The target is the CRISPR-associated endonuclease Cas6f/Csy4 from Pectobacterium atrosepticum.

Target sequence: MDHYIDIRVQPDPEFTASQLLNALFAKLHRVLGQLANGKIGISFPEVGKTLGECLRLHGTEDALSTLEKTSWLKGLRDYTQVSECKVVPNGVKFRTVRRVQLKSSAERLRRRSVSKGWLTAAEAAARIPDAVEKRSALPFVQIKSLSNGQMFFVFVEHGPLQNAPTAGRFSSYGLSTEATVPWF

Starting nanobody, numbered sequentially along the chain: QVQLVESGGALVQPGGSLRLSCAASGFSLSSRAMSWYRQAPGKEREWVAAIDARIDNTSYEDSVKGRFTISRDDARNTVYLQMNSLKPEDTAVYYCARRERIVGRPIRYWGQGTQVTVSS

Computed backbone of the complex, before any changes:
């Protein structure tokens, strides 16, 4: 993970940064699924309450070149500024960028309690209300499922900083629970 | 040569409906963002709605959400704006626009506009 490319969305009155980032992330997910090499990680260097306007690609120079040769950004070029492939600065720290699943939710717990015979449906609704389910404050993108076409959220957590990198593979979202990316 | 021709503007009563059309020529709708803008007398032109097939998305200004629907028909190369529950404040000239970014900044190609008047 010694090189990076920044992709900055260019919002305007017609489309917000979040809408453009959703579209960018969906295209990236599709091409990473097609490549299936596990060598591209991502981060959001401007993350706060939202993911911000910048998606950073991480990889070796060869991995990033392979991605660019797919022309995966065709159709989004007038919405994005794409940097040259750059070398990661010296002295940076490292962190994971991972997907957080919220499907272990009050609804899942209610269904499980009823199916196990611990509670009736009425008791489960009363004792395990949606208010008990803590809504994630994590920033997210919303994309369409590749398999069934339904919209879903991808909640993103930037993990704690660490001094040494951890090697591993990245998903077709460019995310990993164990592999780190440089943070800077 | 790019051309955008709006039609469908009329006088309607409050609560009424209109469907605006924007016939495009010189390019494919599937390759560009398309939008509707409006300009009331003495006011600046303001964005209303946008559609872009490349990002599979539509977008609306807050005051028209739930009342207006932007759509397209690729076979007729035409963009529509369905306007329901019309209010007097919707009175304006409505413009179809094509967004294009050339070398670092967006430009828009505009149609001639179509007048919508909401009055009793």
């Amino acid at each position: 993970m010694d090189h990076y490319i920044d992709i900055r969305v260019q919002p305007d009155p017609e489309f917000t940064a979040s809408q453009l980032l959703n579209a960018l992330f969906a295209k990236l997910h599709r091409v990473l699924g097609q490549l299936a090499n596990g060598k591209i990680g991502i981060s959001f260097p401007e993350v706060g309450k939202t993911l911000g306007e910048c998606l950073r690609l991480h990889g070796t120079e060869d991995a990033l070149s392979t991605l660019e040769k797919t022309s995966w950004l065709k159709g989004l070029r007038d919405y994005t500024q794409v940097s040259e492939c750059k070398v990661v600065p010296n002295g940076v720290k490292f962190r994971t960028v991972r997907r957080v699943q919220l499907k272990s939710s009050a609804e899942r717990l209610r269904r499980r309690s009823v199916s196990k015979g611990w509670l009736t449906a009425a008791e489960a609704a009363a004792r395990i209300p949606d208010a008990v389910e803590k809504r994630s404050a994590l920033p997210f993108v919303q994309i369409k499922s590749l398999s069934n076409g339904q919209m879903f959220f991808v909640f993103v957590e930037h993990g704690p900083l660490q001094n040494a990198p951890t090697a591993g593979r990245f998903s077709s979202y460019g995310l990993s629970t164990e592999a780190t990316v440089p943070w800077f | 040569q790019v051309q955008l021709v709006e039609s469908g503007g009329a006088l309607v009563q409050p609560g009424g409906s209109l469907r605006l059309s924007c016939a495009a020529s010189g390019f494919s709708l599937s390759s560009r963002a398309m939008s509707w803008y409006r300009q009331a007398p003495g006011k600046e032109r303001e964005w209303v709605a946008a559609i872009d097939a490349r990002i599979d998305n539509t977008s609306y200004e807050d005051s028209v959400k739930g009342r207006f629907t932007i759509s397209r028909d690729d076979a007729r190369n035409t963009v529509y704006l369905q306007m329901n529950s019309l209010k007097p404040e919707d009175t304006a000239v409505y413009y179809c626009a094509r967004r294009e970014r050339i070398v670092g900044r967006p430009i828009r190609y505009w149609g001639q506009g179509t007048q919508v008047t909401v009055s009793s």

Every structure and effect here comes from a computer prediction, with nothing measured in the lab.

What does R99N/R101Y do in the nanobody's CDR3? The modelled interface deteriorates. Arg99 forms salt bridges with the target's Asp12, Glu14 and Asp78, whereas Asn99 manages only a hydrogen bond to Glu14. Tyr101 still rests against Asp78 but loses Arg101's bond to its backbone. Removing positive charge beside these acids is the likely cost.

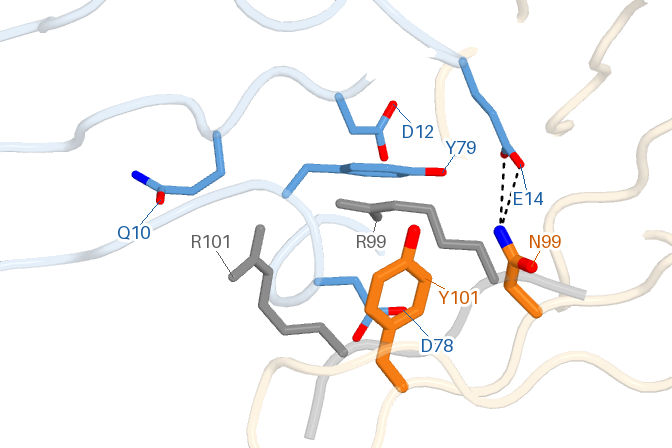
R99N/R101Y, with old side chains in gray, new ones in orange, and target residues including Asp12, Glu14 and Asp78 in blue. The close-ups each come from a single predicted structure, whose polar contacts are dashed; a bond that most other predictions lack is treated as absent in the text.

How does S35R/D52F/N57S fare? It is a large predicted loss, and the nanobody can no longer be placed reliably. In the starting design, Ser35 hydrogen-bonds to target Glu14 and Asp52 to target Tyr79, while Asn57 only grazes the surface. Bulkier residues at 35 and 52 may disrupt those short polar contacts.

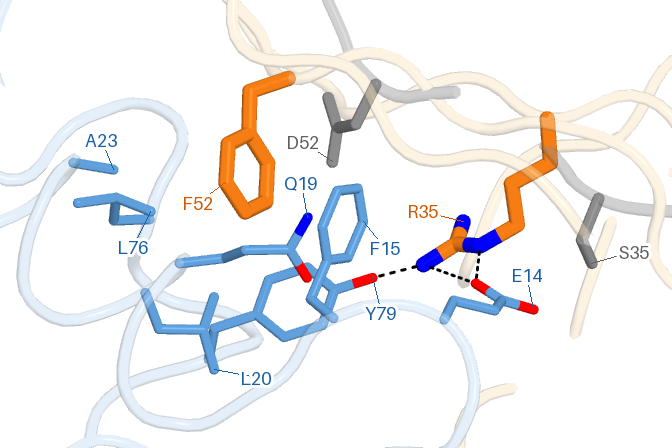
D52F and S35R beside target Glu14, Phe15 and Tyr79.

What about A33F/D56Y? The calculation strongly disfavors it and settles on no clear binding mode. The binder's Ala33 brushes target Phe15 and Tyr79, where a ring may not fit, and replacing Asp56 removes a salt bridge to target Lys144.

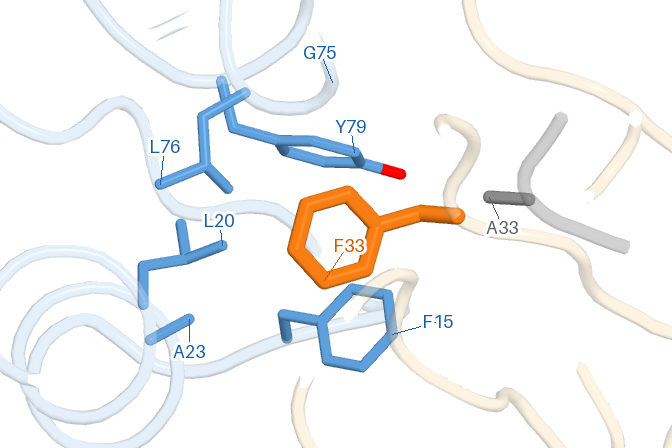
A33F with target Phe15, Leu76 and Tyr79.

What happens with R54E/R108Y? The pair is expected to reduce affinity. Reversing the charge at binder position 54 trades a salt bridge with target Asp78 for one with Lys27. At target Glu14, Tyr108 offers a hydrogen bond in place of Arg108's salt bridge, and the binder's Ser35 and Arg99 also lose their links to that acid, which may explain the decline.

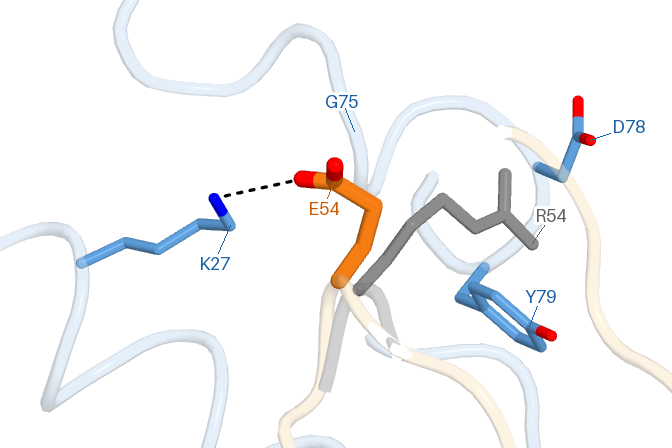
R54E near target Lys27, Gly75 and Asp78.

Where does A33H/S35Y/R101E lead? The modelled interface deteriorates sharply, leaving the binder's position uncertain. Rings replace the small Ala33 and Ser35, removing the serine's bond to target Glu14, and an acid replaces the arginine next to target Asp78. Crowding and charge repulsion are both plausible.

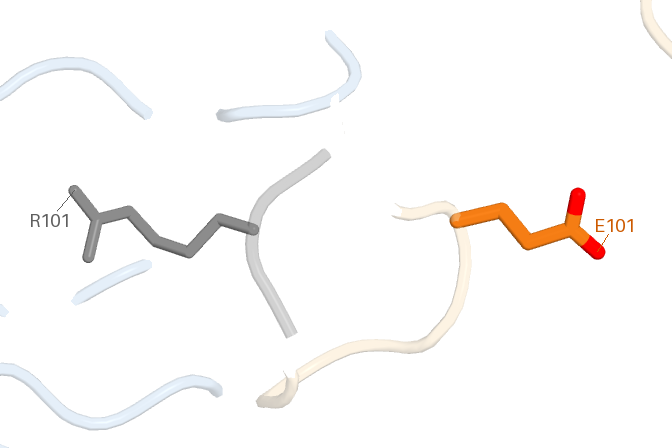
R101E, with the old binder laid onto the new pose and no target residue near enough to draw.

And I55Y/S59L/R108H? This variant is predicted to be very harmful, with no dependable model of the complex. It enlarges Ile55, which nestles against target Phe15, Ala23 and Tyr79. It also removes Ser59's hydrogen bond to the backbone of target Glu14 and Arg108's salt bridge to its side chain. The three effects cannot be separated.

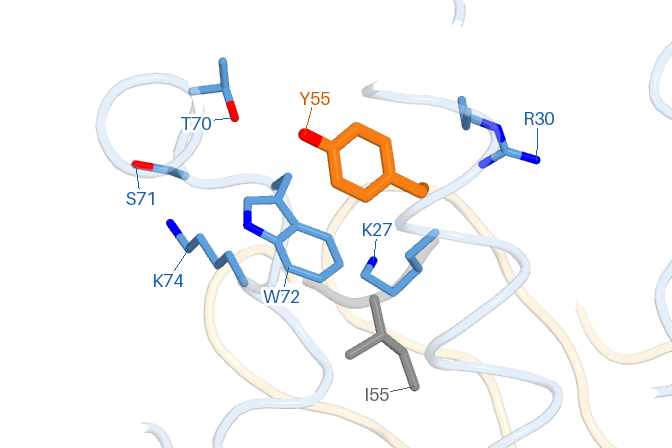
I55Y near target Lys27, Arg30 and Trp72, with the old binder overlaid on the new pose.

What does D56Y/R108V bring? Probably a predicted loss. Tyr56 gives up the salt bridge to target Lys144 and merely skims Arg30, while Val108 makes no lasting contact. The binder's Arg99 also loses its bridges to target Asp12 and Glu14. Still, the complex holds its shape with Tyr56, suggesting that A33F was the bigger problem in A33F/D56Y.

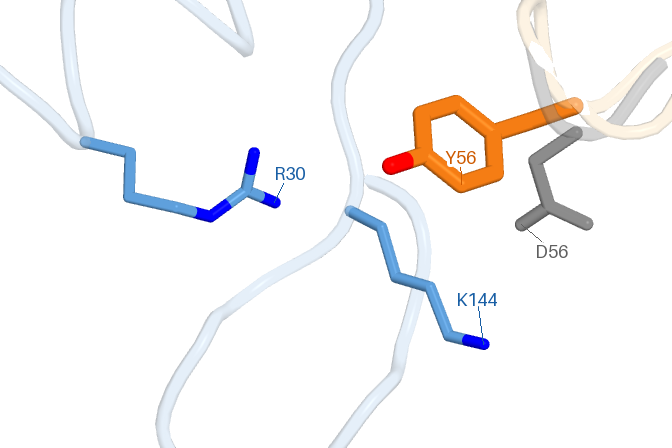
D56Y with target Arg30 and Lys144.

How is R54E/V103R/R108Y received? It is heavily disfavored by the calculation, and no trustworthy arrangement emerges. R54E/R108Y alone was a smaller setback, so V103R appears to add harm in this background. The binder's Val103 has no stable target contact, so the contacts do not say why.

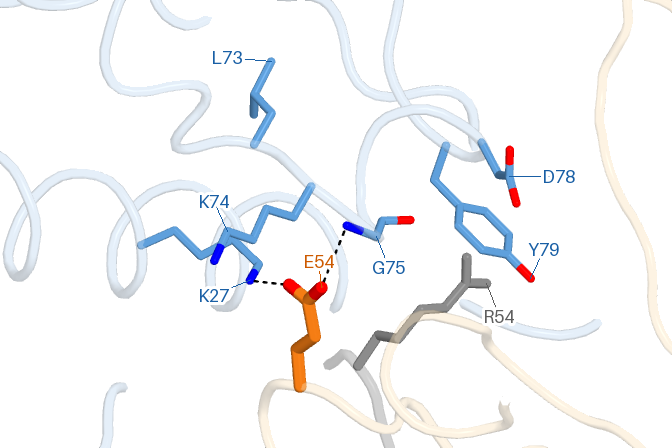
R54E alongside target Lys27, Gly75 and Asp78.

What comes of R101K/R108Y? A large predicted gain makes this the running best. Lys101 stays against target Asp78, without arginine's backbone hydrogen bond, and Tyr108 has no consistent contact in this model. In CDR2, Ile55 now reaches target Leu20, and Asn57 hydrogen-bonds to target Gln19. Lysine preserves a positive charge beside an acid, but the local contacts do not explain so large a gain.

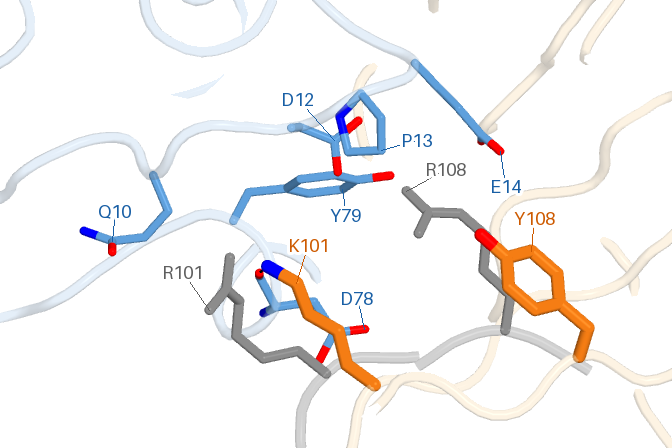
R101K/R108Y with target Asp12, Glu14 and Asp78.

On that background, what does S35K/I55W/K101I do? It is expected to reduce affinity greatly, and the binder's placement becomes unreliable. Ser35's bond to target Glu14 and Lys101's charge beside target Asp78 are both removed. Tryptophan may also be too large for Ile55's niche among the target's Phe15, Leu20, Ala23 and Tyr79.

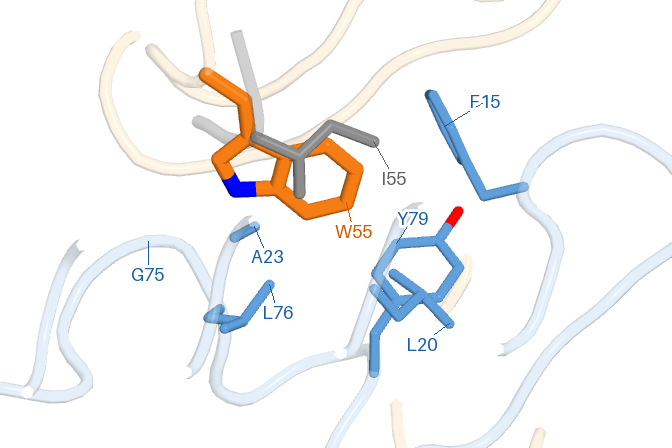
I55W among target Phe15, Leu20, Ala23 and Tyr79.

How about S31D/R32Y/T58I/P106W? The modelled interface improves slightly, and all four substitutions are carried forward. Unlike Pro106, Trp106 lies against target Asp78 and Tyr79, a plausible though unisolated source of the gain. Binder positions 31 and 32 still make no regular contact, and position 58 keeps its hydrogen bond to target Gln19, which uses the binder's backbone. Ile55 shifts from target Leu20 to Leu76.

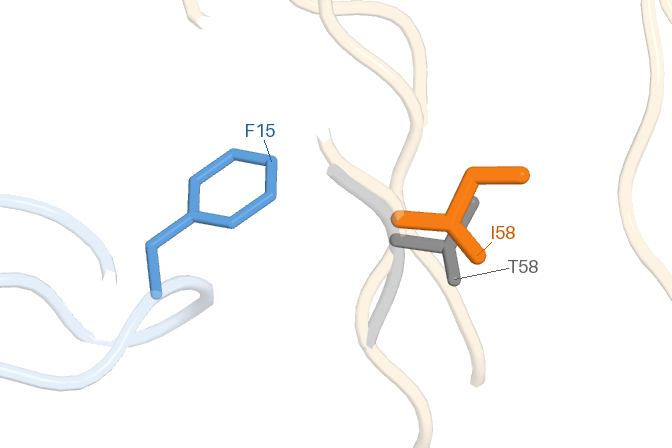
T58I beside target Phe15.

What is the effect of R54Q/N57T/W106H? It is predicted to be slightly harmful. Gln54 keeps a backbone hydrogen bond to target Lys27 but loses the salt bridge to Asp78. Thr57 touches target Phe15 and Gln19 without asparagine's hydrogen bond, and His106 moves to target Asp12 and Pro13. New bonds from the binder's Arg105 to target Gln10 and Asp78 apparently do not offset these changes and the thinner CDR2 packing.

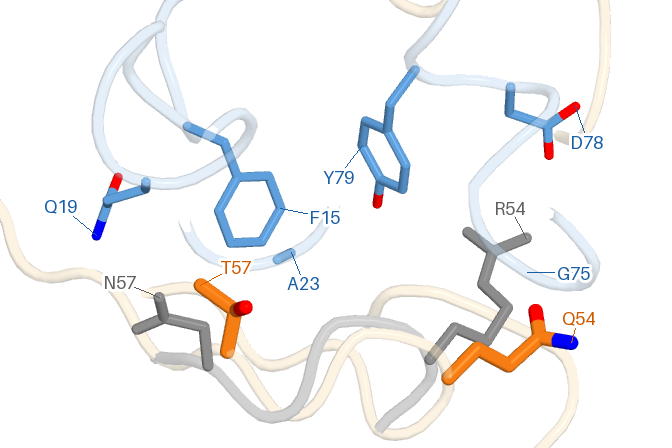
R54Q and N57T with target Phe15, Gln19 and Asp78.

How does A50D/R54Q/D56W compare? The predicted loss is large, with no well-defined complex. Ala50 sits against target Glu14 and Phe15, so aspartate there would probably press one acid against another. The other substitutions remove the salt bridges to target Asp78 and Lys144.

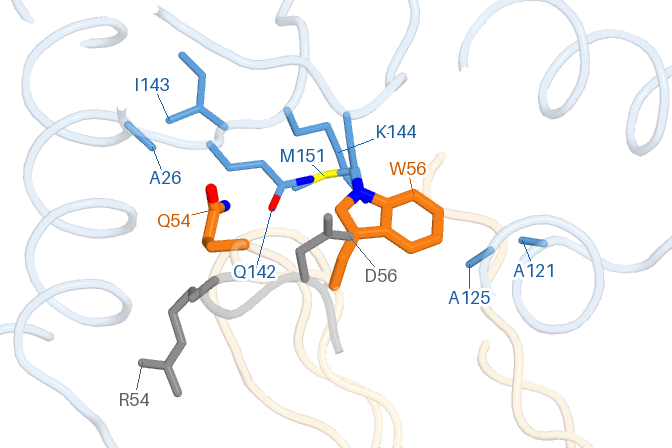
R54Q and D56W near target Gln142, Ile143 and Lys144, with the old binder overlaid on the new pose.

What does S28T/N57V/I107V change? It is favored by the calculation and becomes the running best. Val57 gives up the hydrogen bond to target Gln19 but packs against both Gln19 and Phe15, while Ile55 moves from target Phe15 and Ala23 to Lys27 and Gly75. Binder positions 28 and 107 have no persistent contact before or after. A nonpolar side chain may suit the Phe15 ring, though no variant tests N57V alone.

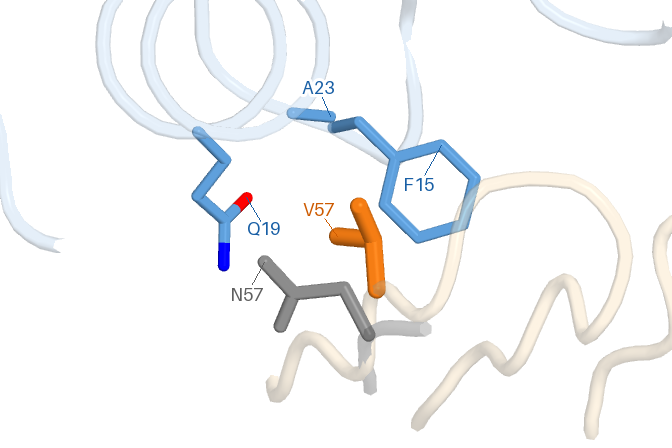
N57V with target Phe15, Gln19 and Ala23.

The best design overall combines S28T/S31D/R32Y/N57V/T58I/R101K/P106W/I107V/R108Y, with a confidently modelled interface and a large predicted gain over the start: QVQLVESGGALVQPGGSLRLSCAASGFTLSDYAMSWYRQAPGKEREWVAAIDARIDVISYEDSVKGRFTISRDDARNTVYLQMNSLKPEDTAVYYCARREKIVGRWVYYWGQGTQVTVSS

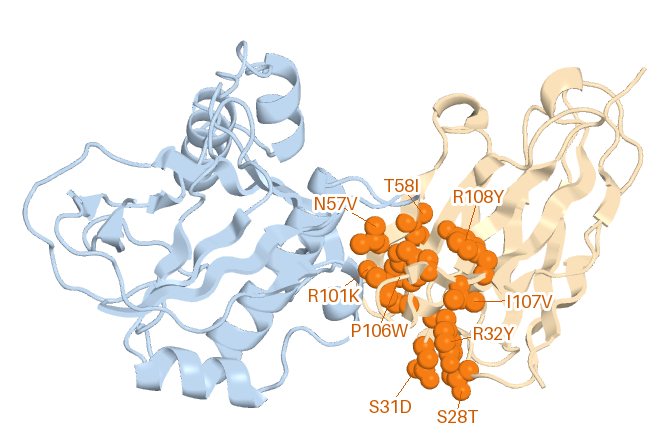
The final complex, with the target in pale blue, the binder in pale orange and side chains that differ from the start as orange spheres.

The predictions favor a binder that surrounds target Glu14 with hydrogen bond donors, here Ser35, Tyr37, Ser59 and, in the final model, Tyr108. They also favor matched charges: binder Arg99 facing target Asp12 and Glu14, binder Arg54 and Lys101 beside target Asp78, and binder Asp56 opposite target Lys144. Around the target's Phe15 and Tyr79, the preferred partners are compact nonpolar residues at 50, 55 and 57, a hydrogen-bonding Asp52 and a broad ring at 106.

What to avoid is less certain, because every variant combines substitutions. The calculation consistently disfavors those that enlarge binder positions 33, 35 or 55, put an acid at 50, or remove the charge from 54, 56, 99 or 101.